The target is an SH3 domain-containing protein from an unclassified Devosia bacterium. The site is built largely from loops and strands, with exposed aromatic and aliphatic side chains set among several acidic ones.

Target sequence: MVIRNPLLGFLALLAIAPQAQAERLDIPLPLPQGVQNCELQGWAYSNGLVEVVLRQSPDKDSKALGIVPVDDPSKTASHGNMLYPAEVTIVQYDRGWLKVSALRDLENAEAERAVPPTPGWIAANSIRFNIQSGNGYDAPDTASKVLIDMKGEWATEVGEIEQVHACQADWVLVDYRQTLSRDAQGALVPVAEEKQTRQQAWFRNTCGDLFTTCDRQLDP

The starting design, a 65-residue minibinder: SLREELRPLLRELSRKLPGYFFRIRIESERDDDENKYILKLKGKDNVIEAEVDSLDELKEAVKRA

Backbone model:
Amino acid sequence: MVIRNPLLGFLALLAIAPQAQAERLDIPLPLPQGVQNCELQGWAYSNGLVEVVLRQSPDKDSKALGIVPVDDPSKTASHGNMLYPAEVTIVQYDRGWLKVSALRDLENAEAERAVPPTPGWIAANSIRFNIQSGNGYDAPDTASKVLIDMKGEWATEVGEIEQVHACQADWVLVDYRQTLSRDAQGALVPVAEEKQTRQQAWFRNTCGDLFTTCDRQLDP
Amino acid sequence: SLREELRPLLRELSRKLPGYFFRIRIESERDDDENKYILKLKGKDNVIEAEVDSLDELKEAVKRA
């Protein structure tokens, strides 16, 4: 029994039990196989590091059809601090790409920006949605397991989409991070970053309006 | 349209309250024909939630901000 060294075992326990791993486990869900039909509205999104490109096929190397307008803080000083990004109609998913059948720019007169011709493909993570009523599920089916009980909160009112992976019908697969909770008085308060949960799940009841809401559908 | 009426309000909020992300939630009561407007302002360290019962009240709340 050569491995009775408490110093070595003590060091291994310190290296093996990093608290960050236990606190931040995402449970990935399977991506849809093959081409999926979707029926969604969303908006074009960039964190400022990636240009949003409409492409001819679901492939980052395919022909670029044009640049999709996103929120640009550098241009808002003369018009306020806010612009709507281009709104998109999404009709298909394939291999991490979303097919867009329409692009609409509500800021046309003030932003002086062109939209590329549709149809075309955008990387799924360059599209965002508001998620209204409804829970997060392990499959795109309300009969599947509830992974995130929203308790009547709208998901994007109390949290953020970290990543968009796929769509199927009226469902989206996202990495969700809850950032707000209700205190004992019912007020929304921030959740400390180290206590924020992250969970991949399927959601429905989405809305493509960044700043307001869509007609609400009742969720069972 | 309601979106056309809300866009200048959203711009005014953005100018008056830099550093906040905000959204206007619009709710209809099933037994009530009037909308509620819930303004949510998410700052770095706080969240402000205000509810008004008409578009005119929302316009006044934005004007006062």

The binder met the target with its first helix and three strands. Every mutation below is in the binder, and every residue numbered above 65 belongs to the target. All structures and changes in binding described here are computational predictions, not experimental observations.

## Variant 1

The starting design served as the current lead. Arg7→Tyr replaced a helix residue that bonded to the target's Leu106 backbone and Glu107, while Arg25→Phe replaced a strand residue that lay against Trp154 and Thr213 and paired with Glu157. The variant ranked far worse. No reliable binding pose emerged, perhaps because two salt bridges to an acidic surface went at once.

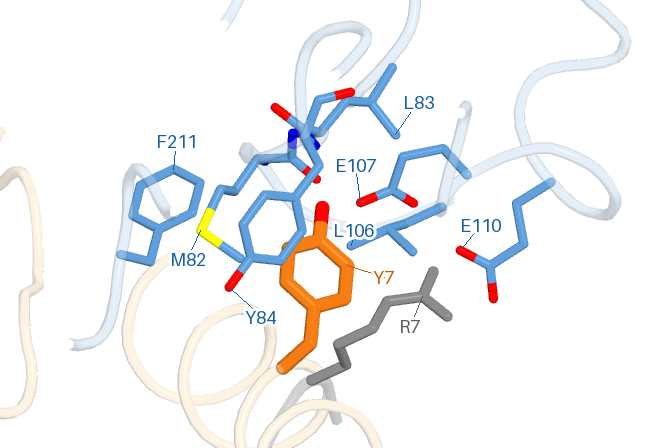
Arg7→Tyr overlaid on the earlier pose near target Tyr84, Leu106 and Glu107, with the old side chain gray, the new one orange and target residues blue. Throughout, dashed lines are the polar contacts of just the one model drawn; the discussion ignores those that don't recur across predictions.

## Variant 2

Arg23→Val came with Glu49→Met. Arg23, on the first strand, had touched target Phe211 and hydrogen-bonded to Asn130 and the Thr156 backbone; Glu49, on the third, had paired with Arg182. The modelled interface deteriorated sharply, leaving the binder's placement uncertain. Neither hydrophobic replacement could supply those polar bonds, a plausible cause.

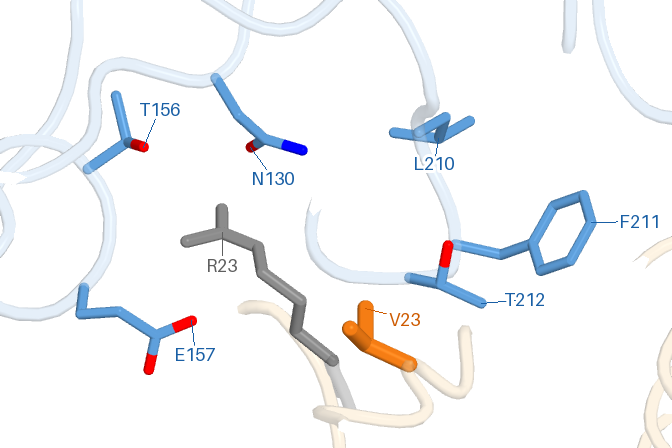
Arg23→Val beside target Asn130, Thr156 and Phe211.

## Variant 3

Arg25→Tyr removed the arginine at target Trp154 and Glu157, and Arg30→Leu changed a loop residue with no lasting contact. By the model, this design was far less likely to bind, and it found no dependable pose. As in variant 1, an aromatic ring may have been a poor substitute for Arg25's charge.

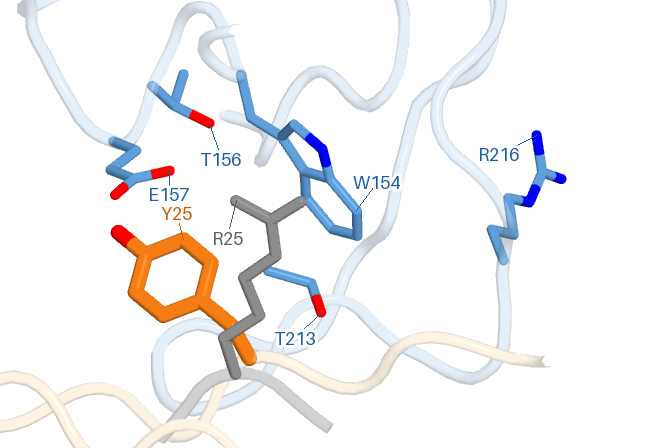
Arg25→Tyr near target Trp154 and Glu157.

## Variant 4

Ile26→Thr altered a residue whose backbone bonded to target Thr213. Lys42→His, on the second strand, shortened one that reached Leu180 and the backbone of Thr156 and Glu157. The result ranked worse. Thr26 added a hydrogen bond to Thr213, but His42 only grazed its neighbours and the binder shifted, suggesting that histidine lacked the reach.

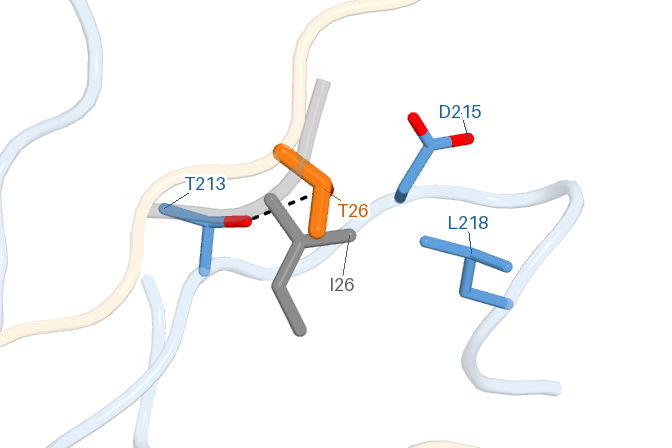
Ile26→Thr near target Thr213 and Asp215.

## Variant 5

Arg3→Lys changed the helix residue bridging target Glu87 and Asp209, and Phe22→His changed one that brushed Phe211. The pair was far inferior by the score, with no trustworthy pose. Arginine's broad guanidinium group may span two carboxylates better than lysine's amine, though His22 could also be responsible.

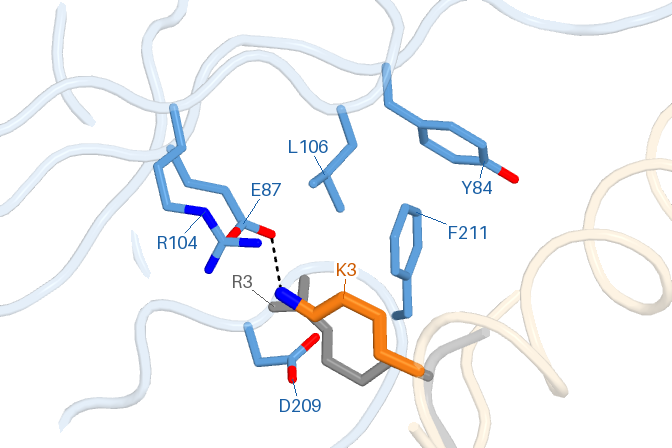
Arg3→Lys with target Glu87 and Asp209.

## Variant 6

Leu10→His and Arg15→His both fell in the helix, where Leu10 rested on target Tyr84 and Phe211 and Arg15 skimmed Asn81. The modelled interface deteriorated. His10 kept both ring contacts and hydrogen-bonded to Tyr84, while His15 met Gly80. The binder moved, but the contacts offer no clear explanation.

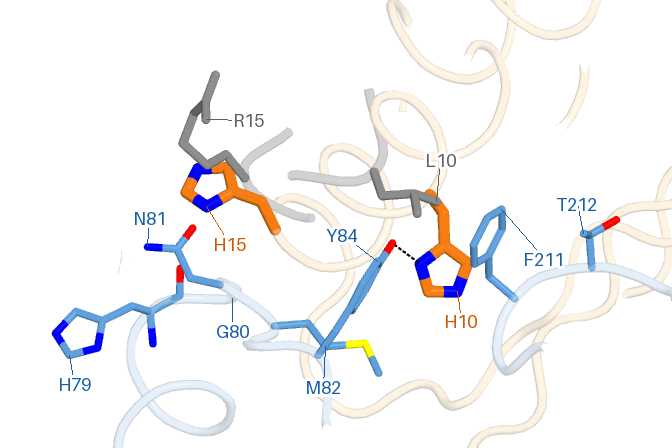
Leu10→His and Arg15→His near target Gly80, Tyr84 and Phe211.

## Variant 7

Leu6→Met changed a helix residue just touching target Thr212, and Glu49→Phe replaced the partner of Arg182. This variant ranked worse. Met6 settled against Thr212, but Phe49 found no stable partner and the binder was displaced. The added packing probably could not repay the lost salt bridge.

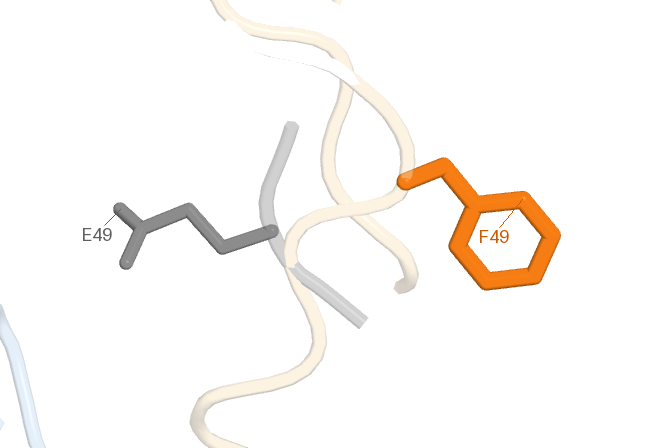
Glu49→Phe, with the old binder overlaid on the new pose.

## Variant 8

Phe22→Tyr added a hydroxyl to the ring grazing target Phe211, while Glu49→Asp shortened the acid paired with Arg182. The model judged binding less likely. Tyr22 remained peripheral and Asp49 lost the salt bridge, so length appears to matter here as well as charge.

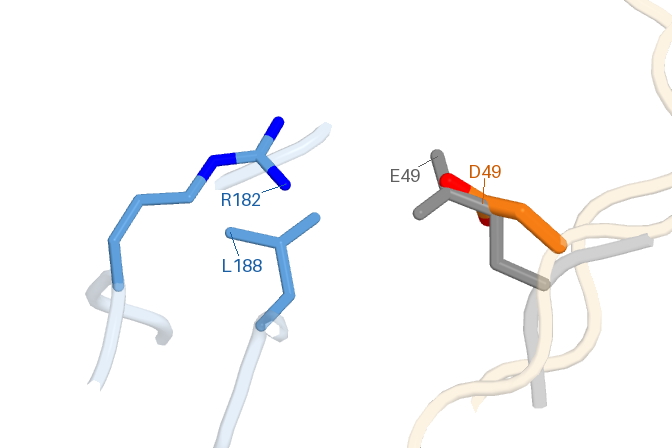
Glu49→Asp near target Arg182 and Leu188.

## Variant 9

Arg11→Lys changed a helix residue paired with target Glu107 and Glu110, and Arg23→Lys changed the contact with Asn130, Thr156 and Phe211. The modelled interface improved, making this the current lead. Lys11 retained Glu107, Lys23 bonded to Asn130 and the Leu210 backbone, and binder Ile26 gained packing against Arg216. Slimmer side chains of the same charge may have fitted better, though neither was tested alone.

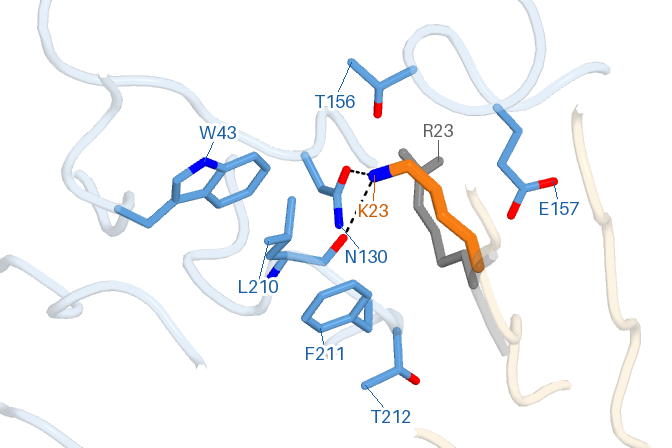
Arg23→Lys beside target Asn130, Leu210 and Phe211.

## Variant 10

Ile24→Gly and Ile26→Asn altered the strand whose backbone bonded to target Phe211, Thr212 and Thr213, with Ile26 also leaning on Arg216. The design ranked far worse than the current lead and could not be placed reliably. Isoleucine favors strand geometry much more than glycine or asparagine does, so the backbone pairing may have loosened.

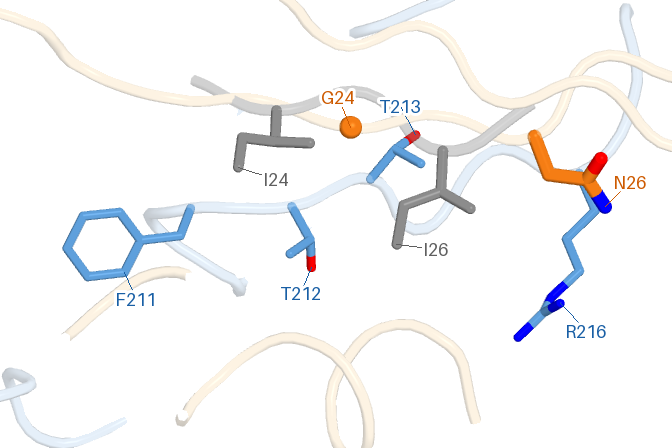
Ile24→Gly and Ile26→Asn along target Phe211, Thr212, Thr213 and Arg216.

## Variant 11

Glu29→Pro and Arg30→Gln replaced two loop residues in glancing contact with target Gln217. The ranking hardly moved, and the variant was not kept. Neither new residue engaged the target consistently, as would suit a loop at the margin of the interface.

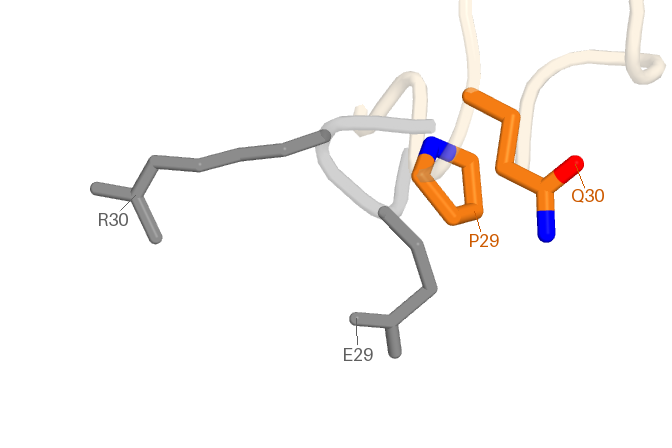
Glu29→Pro and Arg30→Gln, with the old binder overlaid on the new pose.

## Variant 12

Glu29→Pro, near target Gln217, returned with Lys42→Tyr, where lysine lay against Leu180. The two designs were about level by the score, so the current lead stayed. Pro29 remained free, while Tyr42 touched Leu180 and Glu157 and bonded to the latter's backbone. Tyrosine seemingly had the reach that histidine lacked.

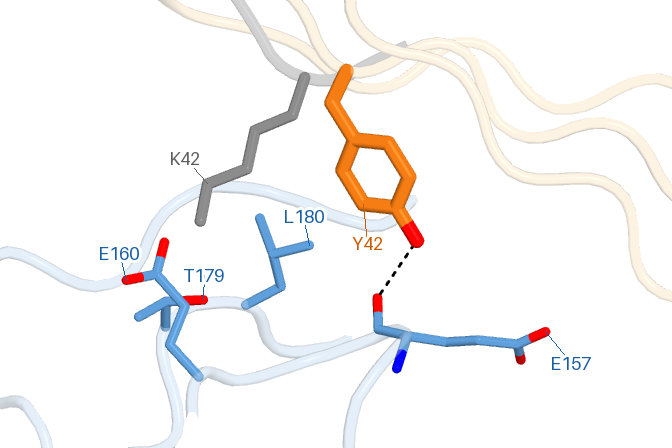
Lys42→Tyr beside target Glu157 and Leu180.

## Variant 13

Phe22→Pro and Arg30→Gln changed residues that only brushed target Phe211 and Gln217, respectively. This variant ranked better and became the current lead. Pro22 now nestled against Phe211, as did binder Arg7 and Lys11, while Gln30 made no lasting contact. Closer packing around that ring is the likely reason, although proline was never tested alone.

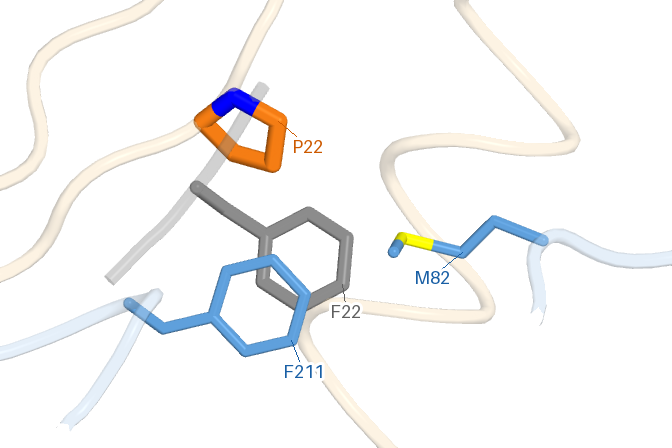
Phe22→Pro near target Met82 and Phe211.

## Variant 14

Arg7→Asn shortened a side chain now lying across target Tyr84, Leu106 and Phe211, and Ser28→His enlarged a loop residue skimming Arg216 and Gln217. Binding became far less likely, by the model. Asn7 kept only Tyr84, and His28's new hydrogen bond to Asp215 apparently could not compensate.

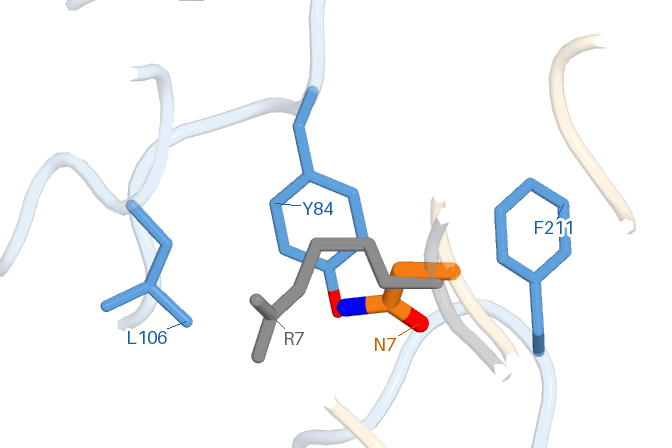
Arg7→Asn with target Tyr84, Leu106 and Phe211.

## Variant 15

Asn35→Glu changed a loop residue lightly touching target Arg216, and Glu49→Val removed the acid facing Arg182. The outcome was far inferior by the score. Glu35 had no steady partner, Val49 merely grazed Leu188, and in the shifted pose binder Lys40 lost Glu157. Losing both salt bridges probably outweighed a new one between binder Lys11 and Glu110.

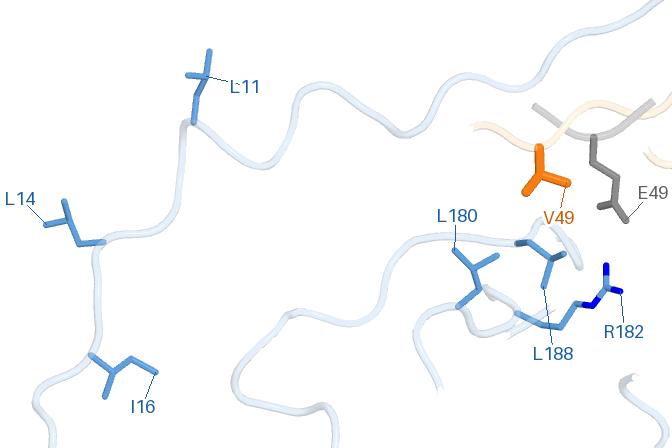
Glu49→Val near target Leu180, Arg182 and Leu188.

## Variant 16

Arg3→Lys, at target Glu87 and Asp209, was combined with Leu10→Phe, at Phe211. The modelled interface deteriorated greatly. Both replacements kept those contacts, but binder Arg7 and Lys11 came away from Phe211. The larger Phe10 may have crowded them out, though Lys3 also featured in variant 5's steep drop.

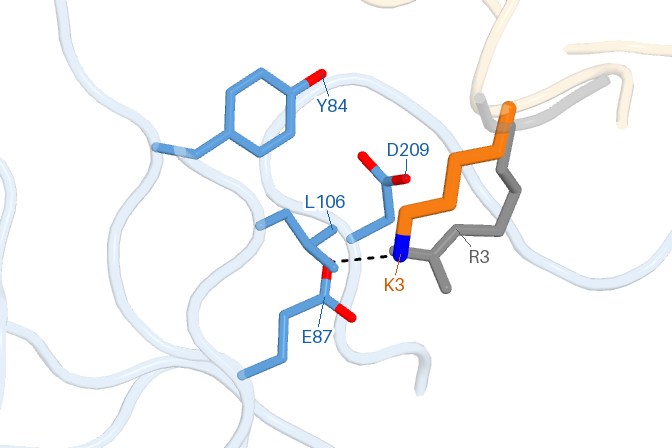
Arg3→Lys near target Tyr84, Glu87 and Asp209.

## Variant 17

Arg7→Tyr again changed the residue spanning target Tyr84, Leu106 and Phe211, now alongside Ala50→Leu, a third-strand position without regular contact. The design ranked far worse. Tyr7 held Tyr84 and bonded to Glu107 but lost Leu106 and Phe211 as the binder shifted; Leu50 stayed unengaged. A rigid ring may not follow this surface as arginine does.

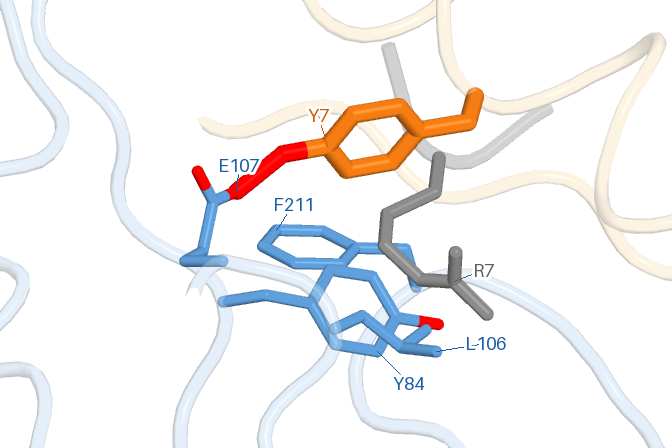
Arg7→Tyr among target Tyr84, Leu106, Glu107 and Phe211.

## Variant 18

Lys40→Ser trimmed a second-strand residue that paired with target Glu157, touched Leu188 and sat near the like-charged Arg182. Glu51→Asn changed one with no stable contact. The ranking was essentially unchanged, and the current lead stood. Neither new residue engaged the target, so relief from repulsion may have offset the lost salt bridge.

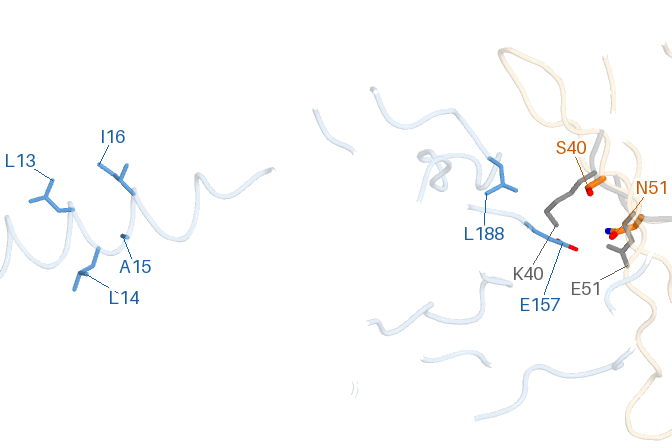
Lys40→Ser and Glu51→Asn with target Glu157 and Leu188.

## What this target wants

The best design was variant 13, which carried Arg11→Lys, Phe22→Pro, Arg23→Lys and Arg30→Gln. It ranked far better than the start and had a confidently predicted interface.

Final sequence: SLREELRPLLKELSRKLPGYFPKIRIESEQDDDENKYILKLKGKDNVIEAEVDSLDELKEAVKRA

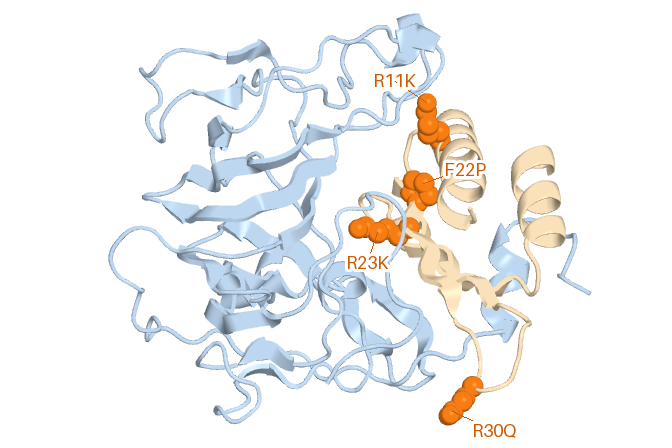
The final complex, with the target pale blue, the binder pale orange and the mutated side chains as orange spheres.

Mutations always came in pairs, so lessons about single positions are inferences. The predictions favor a binder that surrounds target Phe211, using long, flexible Arg7 and Lys11 together with compact Leu10 and Pro22. Alongside, they favor strand-forming Ile24 and Ile26 running against the target's backbone, with Lys23 bonding to Asn130.

Around that centre, they favor complementary charges with enough reach: binder Arg3 for Glu87 and Asp209, Arg25 for Glu157, and Glu49 for Arg182. Binder position 42 accepted lysine or tyrosine, and positions 29, 30, 40 and 51 looked tolerant. The changes to avoid, by the model, are lysine at 3, short or aromatic residues at 7, rings at 10 or 25, poor strand formers at 24 and 26, and shortening or neutralizing Glu49.